# A helical minibinder against a phage major tail protein

Target, the major tail protein of an unclassified Caudoviricetes virus: MGCLNKLNKAILVDCDGGATGVAEMLLVNFADISFKSVANGVANVDLIAGTKAVLVESNKKGVNATEEIKQNDNAPTALTQAVTFTLYQGNANGTQIVNQILNGTFLALVKTKAGRIRAYGYNYGLSVTAISEDLNANGGFTTITLSTPENVIGEARLNFSETSYINPLRAAAIVTES

Starting binder, 64 residues: SPERRRELYERFQKKRKEFLDRLFELMEDARENGQPSEELNKQLKPLFEQYKKIWREYVQQLQQ

Backbone model:
């Protein structure tokens, strides 16, 4: 039983390392979460009534999601999670969405092209840690990186409920332009 | 303690607000003055390095 548990843990880590082909993601403001739960490694959240997640689609620039594992001496392994994405802010709606993202702390629900949903920043959230402006288009594009704190213990690799992602979270989400 | 956690949160939120105010000020000034993207991004880099440290320290303090 112990050997199988260790093997299963190792297999899960290998299977989920380095997600290639992110299809889209939802950003959920931590302030909008009324309840969080995890059962059998699958996370779920409920939102405060009337609040909505933000959908970021991987149309042109894509969404990139990374996890970095840092081994510390005599301490639990630190996991840094980040999502990077580009939004068009050349109109009032796009600018407002960018401003809302910069002002918030978020849970990111990353959907791979295989359809799996991974939760990034579940415990402490993702905060803005980098911005790059690209003025090659009038109004411009803004590339944003949201990440967990560097070298902090307590984040975990979590799958998220595919059912809840589809409905109500994605179905009601605010759509972005990238 | 609950009181300690509240104090840490309030201090972090104050520092985060100062960071966000400065961030938006730089972005607005760049847009108004037609500043090149490269110059704005260069100004933002040290600001984000400071904030990342504040963010890390806050979470570390929550963990004791």
């Amino acid at each position: 039983m112990g050997c199988l548990n260790k093997l299963n843990k190792a297999i899960l880590v290998d299977c989920d390392g380095g997600a290639t082909g992110v299809a889209e993601m939802l950003l959920v403001n931590f302030a909008d979460i009324s309840f969080k739960s995890v059962a059998n490694g699958v996370a779920n959240v409920d939102l405060i009534a009337g609040t909505k997640a933000v959908l970021v689609e991987s149309n042109k620039k894509g969404v990139n999601a990374t996890e970095e594992i840092k081994q510390n001496d005599n301490a639990p392994t630190a996991l840094t999670q980040a999502v990077t994405f580009t939004l068009y802010q050349g109109n009032a709606n796009g600018t407002q969405i960018v401003n809302q993202i910069l002002n918030g702390t978020f849970l990111a629900l990353v959907k791979t092209k295989a359809g799996r949903i991974r939760a990034y920043g579940y415990n402490y959230g993702l905060s803005v840690t980098a911005i790059s402006e690209d003025l090659n288009a009038n109004g411009g594009f803004t590339t944003i990186t949201l990440s967990t704190p560097e070298n902090v213990i307590g984040e975990a690799r979590l799958n998220f409920s595919e059912t809840s992602y589809i409905n109500p979270l994605r179905a009601a989400a605010i759509v972005t332009e990238s | 303690s609950p009181e300690r956690r509240r104090e840490l949160y309030e201090r972090f939120q104050k520092k985060r607000k100062e960071f966000l105010d400065r961030l938006f000020e730089l972005m607005e000034d760049a847009r108004e003055n037609g500043q090149p993207s490269e110059e704005l991004n260069k100004q933002l880099k040290p600001l984000f390095e400071q904030y990342k440290k504040i963010w890390r320290e806050y979470v570390q303090q929550l963990q004791q």

The site comprised a helical patch of the target (T95 to N103), the adjoining G104–T105 loop, a strand from L126 to D134 with its flanking loops, and the stretch from S147 to G154. Binder helix 1 lay mainly against the helical patch, while helix 2 followed the strand and reached target Y124 and P149. All structures and binding outcomes described here were predicted by computation, and none came from an assay.

## Helix 1 and the aromatic residues of helix 2

Trial 1 combined R16->Q, L20->V and M27->F on binder helix 1, and the predicted interface was better than that of the starting design. Q16 gave up arginine's hydrogen bond to target T105 but bonded to the backbone of L102 and G104. V20 packed against target L102 as well as N103, and F27 shifted from methionine's partner, L102, to I131 and E133. Smaller residues at 16 and 20 may have let the helix sit more snugly, although no mutation was isolated. All three were carried forward in the running best.

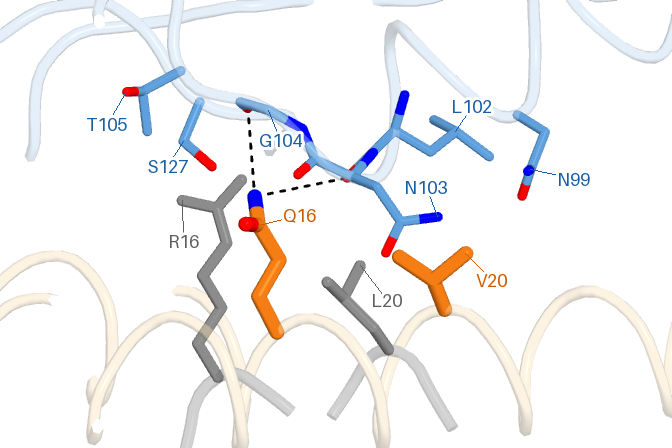
R16->Q and L20->V near target L102, N103, G104 and T105, with old side chains in gray, new ones in orange and target residues in blue. The close-ups each come from a single predicted structure, whose polar contacts are dashed; some don't hold up in repeat predictions, and the text doesn't count them.

Trial 2 introduced Q16->S, W55->L and L62->W, which according to the prediction made the binder far worse at holding the target. No reliable binding arrangement emerged. In the running best, Q16 had bonded to the target backbone, L62 had rested on target Y124, and W55 had covered T105, G125 to S127, T148 and P149. Leucine could plausibly fill little of the space left by that broad ring, but the three effects were inseparable.

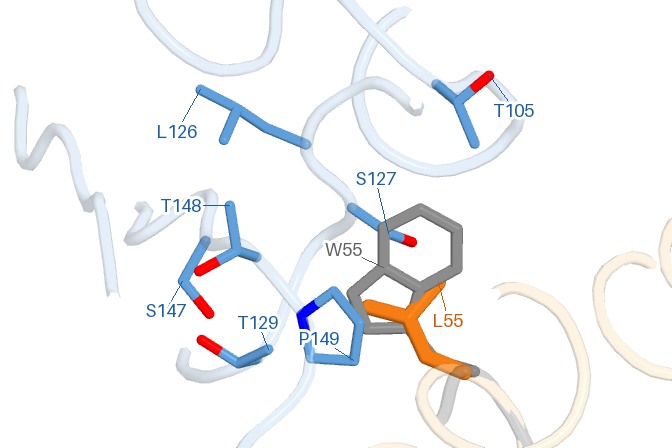
W55->L near target S127, S147 and P149, with the variant laid onto the earlier design's pose.

In trial 3, introducing Q16->R, F48->L and W55->N greatly decreased the predicted affinity. R16 recovered its hydrogen bond to target T105, and L48 kept phenylalanine's contacts except V128. N55 touched only target S127, losing the rest of tryptophan's packing and its bond to the S147 backbone. This was the most extensive loss and a plausible cause, though not a proven one.

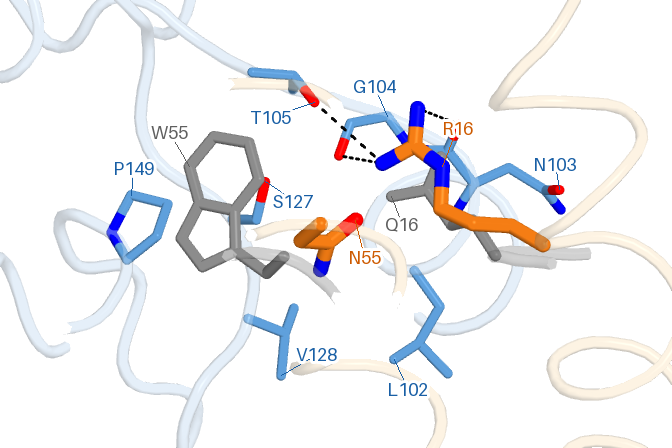
W55->N and Q16->R near target G104, T105, S127 and P149.

Following F27->L in trial 4, the target was expected to be bound less well than by the running best. Leucine retained the contact with target E133 but missed I131, and binder N41 lost its hydrogen bond to the E133 backbone. The larger phenyl ring probably filled this space beside the strand better.

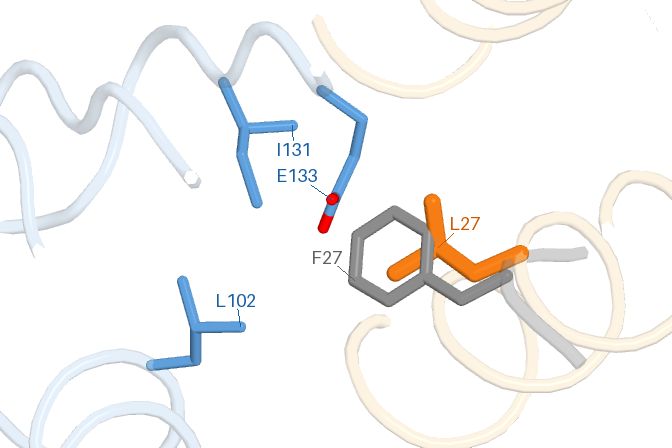
F27->L near target L102, I131 and E133.

With Q35->I and W55->F in trial 5, the predicted interface was far worse than that of the running best. Position 35, in the binder's loop, only grazed target L135 with either residue. F55 still packed on target S127, T148 and P149, but lost T105, G125, L126 and, having no hydrogen-bond donor in its ring, the bond to S147. The contacts pointed to position 55, although an effect of isoleucine on the loop could not be excluded.

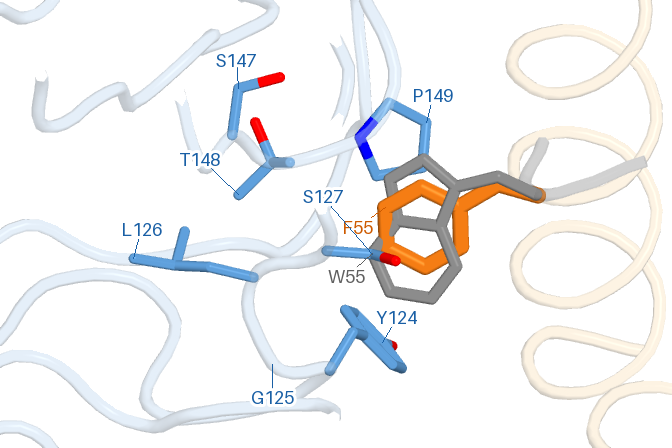
W55->F near target G125, S127, S147 and P149.

## The ends and edges of the interface

Trial 6 paired F24->N with Q35->I and V59->W, and the modelled binder was far worse at holding the target, with no dependable placement. F24 had packed on target N99 and L102, and V59 on Y124 and P149. Asparagine may have removed needed nonpolar surface, or tryptophan may have crowded a space that suited valine.

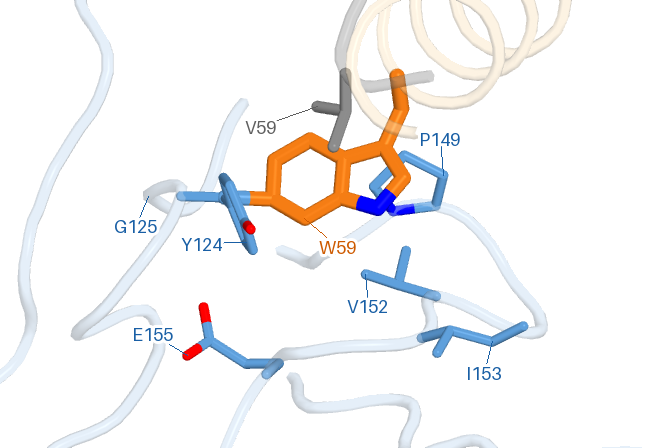
V59->W near target Y124, P149 and V152.

In trial 7, F12->N and S37->T decreased the predicted affinity. N12 lost phenylalanine's contact with target T105. S37, near the start of helix 2, had hydrogen-bonded to the backbone of target E133 and L135, whereas T37 only brushed them. Binder L40 and N41 also lost their contacts with E133. Threonine's extra methyl group may have disturbed this close approach, but its effect was not separated from that of N12.

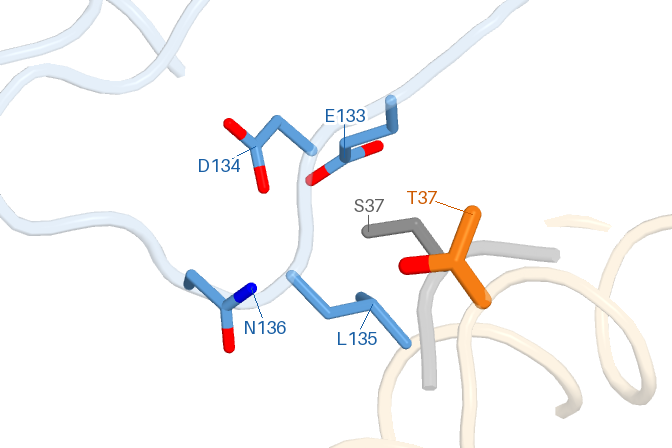
S37->T near target E133, D134 and L135.

After E18->A in trial 8, the target was expected to be bound about as well as by the running best. Neither residue made a lasting contact with the target, so the lost charge appeared to matter little. The mutation was not retained.

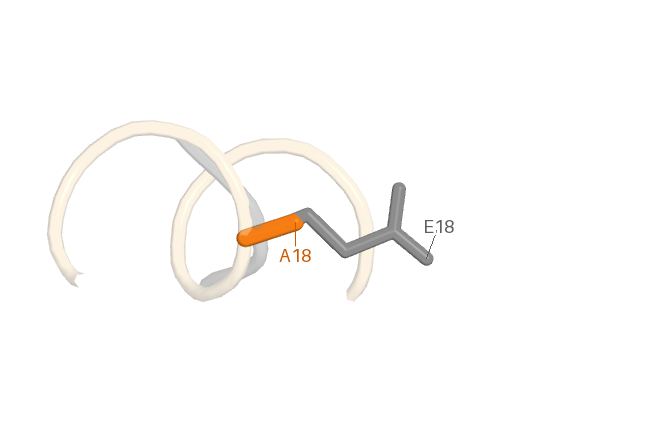
E18->A, with no target residue close enough to be drawn.

## Contacts along the target strand and helical patch

With Y51->F in trial 9, the predicted interface was better than that of the running best. Tyrosine had hydrogen-bonded to target S127 and packed on V128, while phenylalanine touched both only lightly. Binder F12 also lost its contact with target T105. These changes did not explain the gain, though the hydroxyl may have cost more to shield from water than its bond repaid. F51 was carried forward.

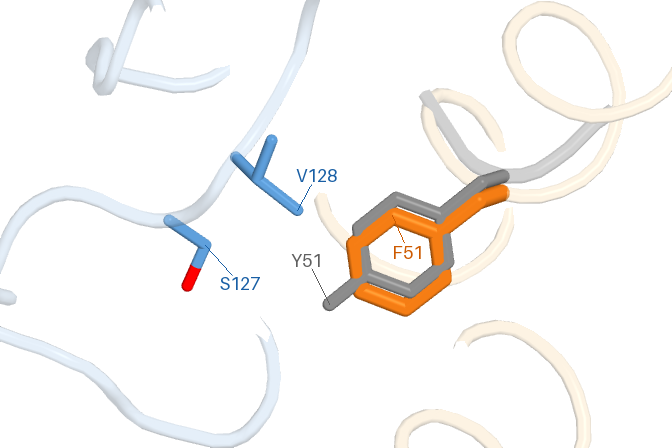
Y51->F near target S127 and V128.

Trial 10 made the reversion V20->L, which according to the prediction left the binder far worse at holding the target. Both residues packed on target L102 and N103, and the one loss was a distant salt bridge between binder K52 and target E150. The local contacts offered no explanation, but the longer side chain may have shifted the binder's seating. The result supported a contribution from valine in trial 1.

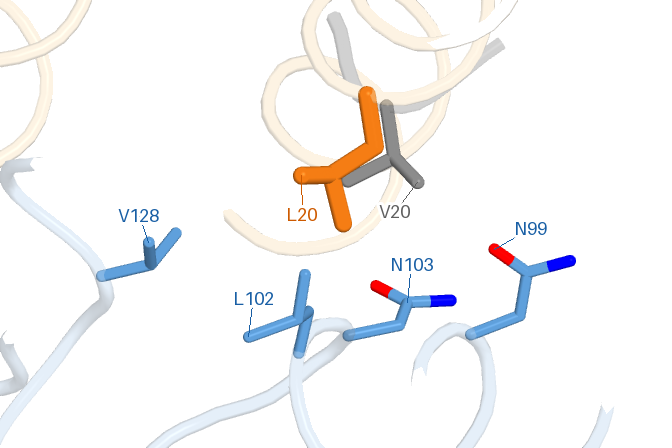
V20->L near target N99, L102 and N103.

In trial 11, introducing F27->Y sharply decreased the predicted affinity, and the binder could not be placed with confidence. F27 had lain against target I131 and E133. Since tyrosine adds only a hydroxyl, the ring tip probably lacked either room or a polar partner. With trial 4, this suggested a narrow preference for phenylalanine.

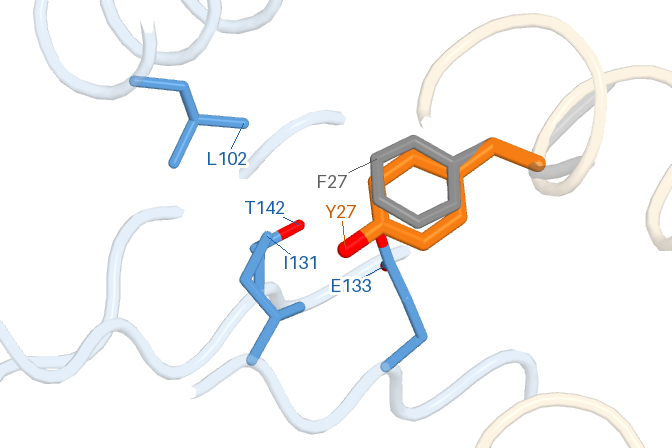
F27->Y near target L102, I131 and E133, with the variant laid onto the earlier design's pose.

Following F48->L and W55->Y in trial 12, the target was expected to be bound better than by the running best. L48 packed on target T129 and A130, giving up V128 and I131, while binder F19 picked up V128. Y55 kept tryptophan's packing on target S127, T148 and P149, added T129, and hydrogen-bonded to the backbone of G125 and S127 as well as S147. Tyrosine thus offered both a flat ring and a polar tip suited to exposed backbone. Neither mutation was tested alone, and both were carried forward.

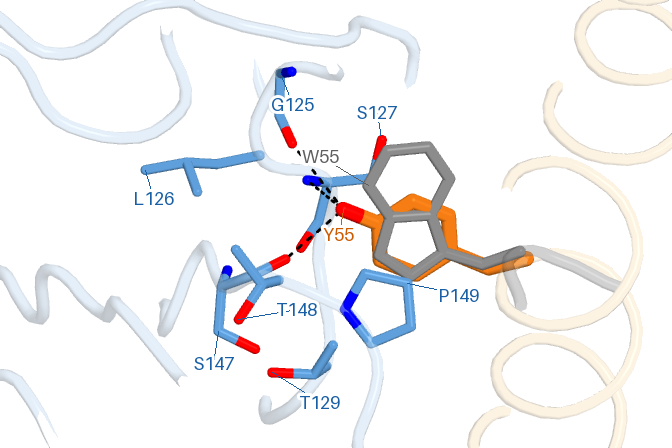
W55->Y near target G125, S127, T129, S147 and P149.

## The surface around target S127 and P149

With Q13->R, Q35->I and Y55->F in trial 13, the predicted interface was worse than that of the running best. R13 formed a hydrogen bond to the backbone of target N103, which glutamine had scarcely touched, while binder Q16 lost its own bond there. I35 remained marginal to target L135. F55 lost tyrosine's backbone bonds and its T129 contact, but packed on target L126, S127, T148 and P149. The decline could not be assigned to one mutation.

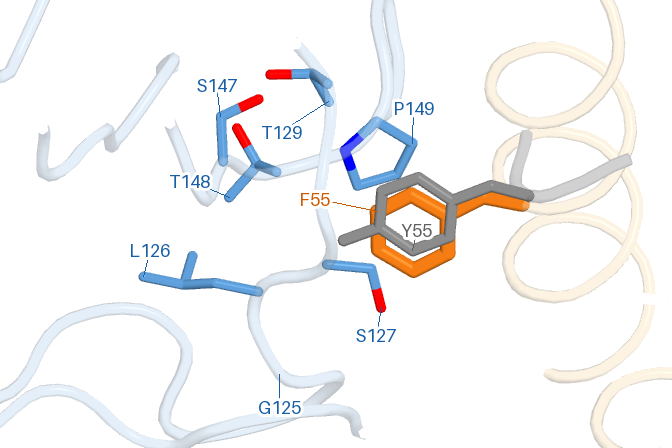
Y55->F near target G125, S127, S147 and P149.

Trial 14 combined L23->V, K42->A and Y55->F, which according to the prediction made the binder about as good at holding the target as before. F55 again lacked the backbone bonds, and position 42 had no stable target contact with either residue. V23 packed on target I131, which leucine had only skimmed, and binder L44 and L48 also gained contact with I131. Either this packing offset the missing bonds or the hydroxyl mattered less than its contacts implied. The running best was unchanged.

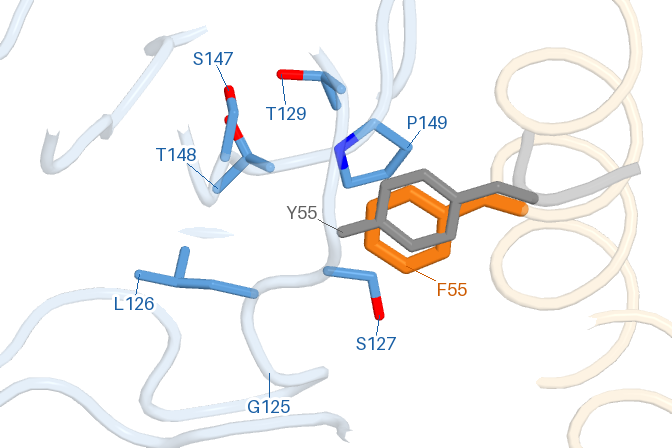
Y55->F near target L126, S127, T148 and P149.

## The side of the interface toward the binder's loop

In trial 15, introducing F24->I and N41->S greatly decreased the predicted affinity. F24 had spanned T95, V98 and N99 on the target helix, whereas I24 reached only N99. N41 had packed on target S132 and bonded to the E133 backbone, but S41 kept no steady contact. Both replacements appeared too short for their partners, and either could have driven the loss.

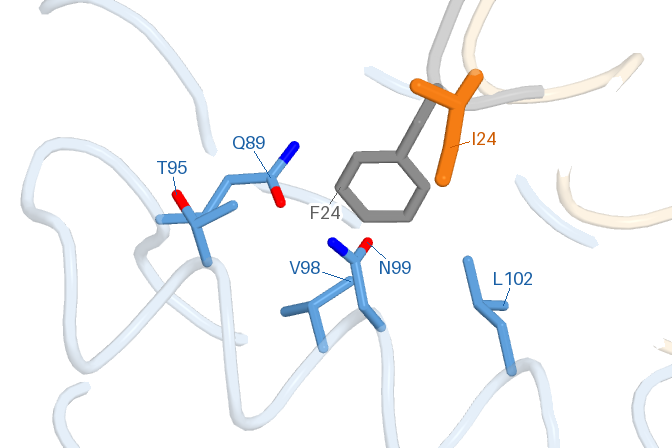
F24->I near target T95, V98 and N99.

After N41->G, L44->R and K52->E in trial 16, the target was expected to be bound far less well, and no convincing arrangement was found. Glycine removed the side chain that had met target S132 and E133, and it tends to destabilize helices. Arginine put a charge near nonpolar target I131. K52 had packed on target T129 and earlier paired with E150, which glutamate would be expected to repel. Any of these could have contributed.

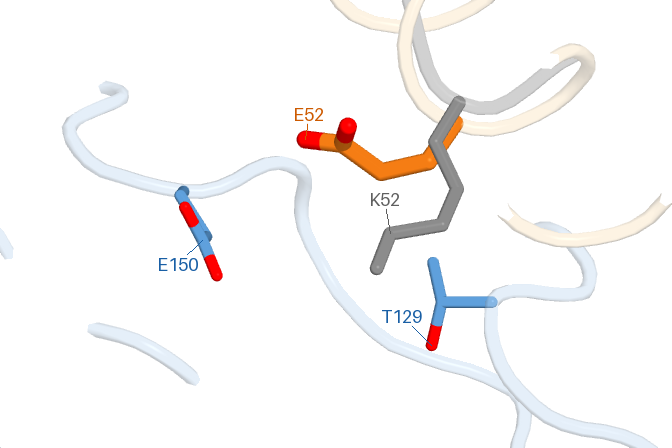
K52->E near target T129 and E150, with the variant laid onto the earlier design's pose.

With V20->Y, S37->R and L40->Y in trial 17, the predicted interface was far worse than that of the running best, and the binder's position was uncertain. V20 had packed on target L102 and N103, S37 had bonded to the L135 backbone, and L40 had packed on E133 and L135. Each replacement was larger, so crowding was a reasonable inference, consistent with trials 7 and 10.

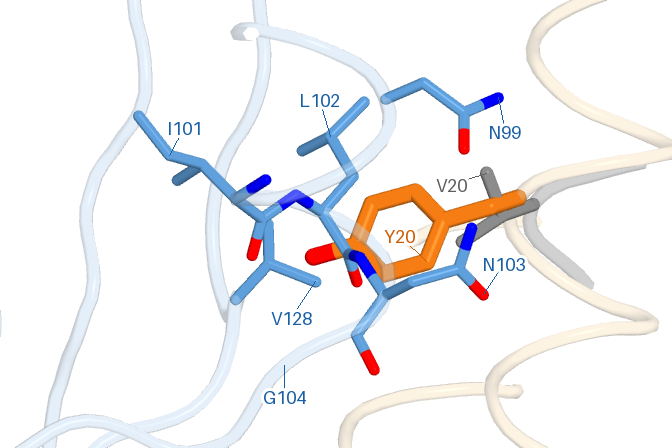
V20->Y near target N99, L102 and N103, with the variant laid onto the earlier design's pose.

Trial 18 introduced R22->K, which according to the prediction left the binder roughly no better or worse at holding the target. The charge was conserved, and neither residue engaged the target consistently. Elsewhere, binder L23 gained contact with target I131 and Q16 lost its bond to N103. The mutation was not retained.

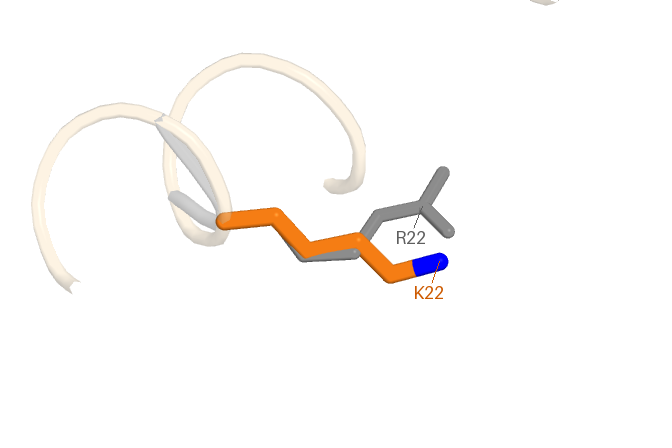
R22->K, with no target residue close enough to be drawn.

## The complete interface

The best design overall came from trial 12 and carried R16->Q, L20->V, M27->F, F48->L, Y51->F and W55->Y. It was predicted to bind far better than the starting design, and its interface was modelled with confidence.

Final binder: SPERRRELYERFQKKQKEFVDRLFELFEDARENGQPSEELNKQLKPLLEQFKKIYREYVQQLQQ

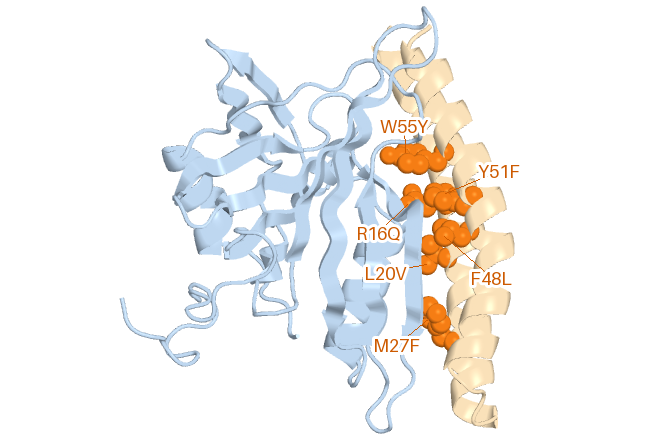
The whole final complex, with the target in pale blue, the binder in pale orange and the side chains that differ from the start as orange spheres.

On helix 1, the predictions favored a small, branched valine at 20 against target L102 and N103, and phenylalanine at 27 beside E133. These two preferences were supported by single mutations. The best design also used Q16 to hydrogen-bond to the target backbone from L102 to G104, and the broad ring of F24 to cover T95, V98 and N99. Binder R31, which was never varied, formed a salt bridge with target E133.

On helix 2, the predictions favored phenylalanine over tyrosine at 51, beside target V128, and an aromatic ring at 55 against S127, T148 and P149. The best combination paired Y55 with L48, although F55 matched it in one setting. Compact, polar S37 and N41 bonded to the target backbone at L135 and E133, with L40 packing alongside and K52 resting on T129. V59, L62 and Q63 enclosed target Y124. Positions 18 and 22 lay outside the interface and tolerated the changes tried.

The predictions argued most directly against leucine at 20, leucine or tyrosine at 27, and a hydroxyl at 51. With less certainty, because the mutations came in groups, they also disfavored nonaromatic residues at 24 or 55, shorter residues at 41, added bulk at 37, 40 or 59, isoleucine at 35, and arginine at 44 or glutamate at 52.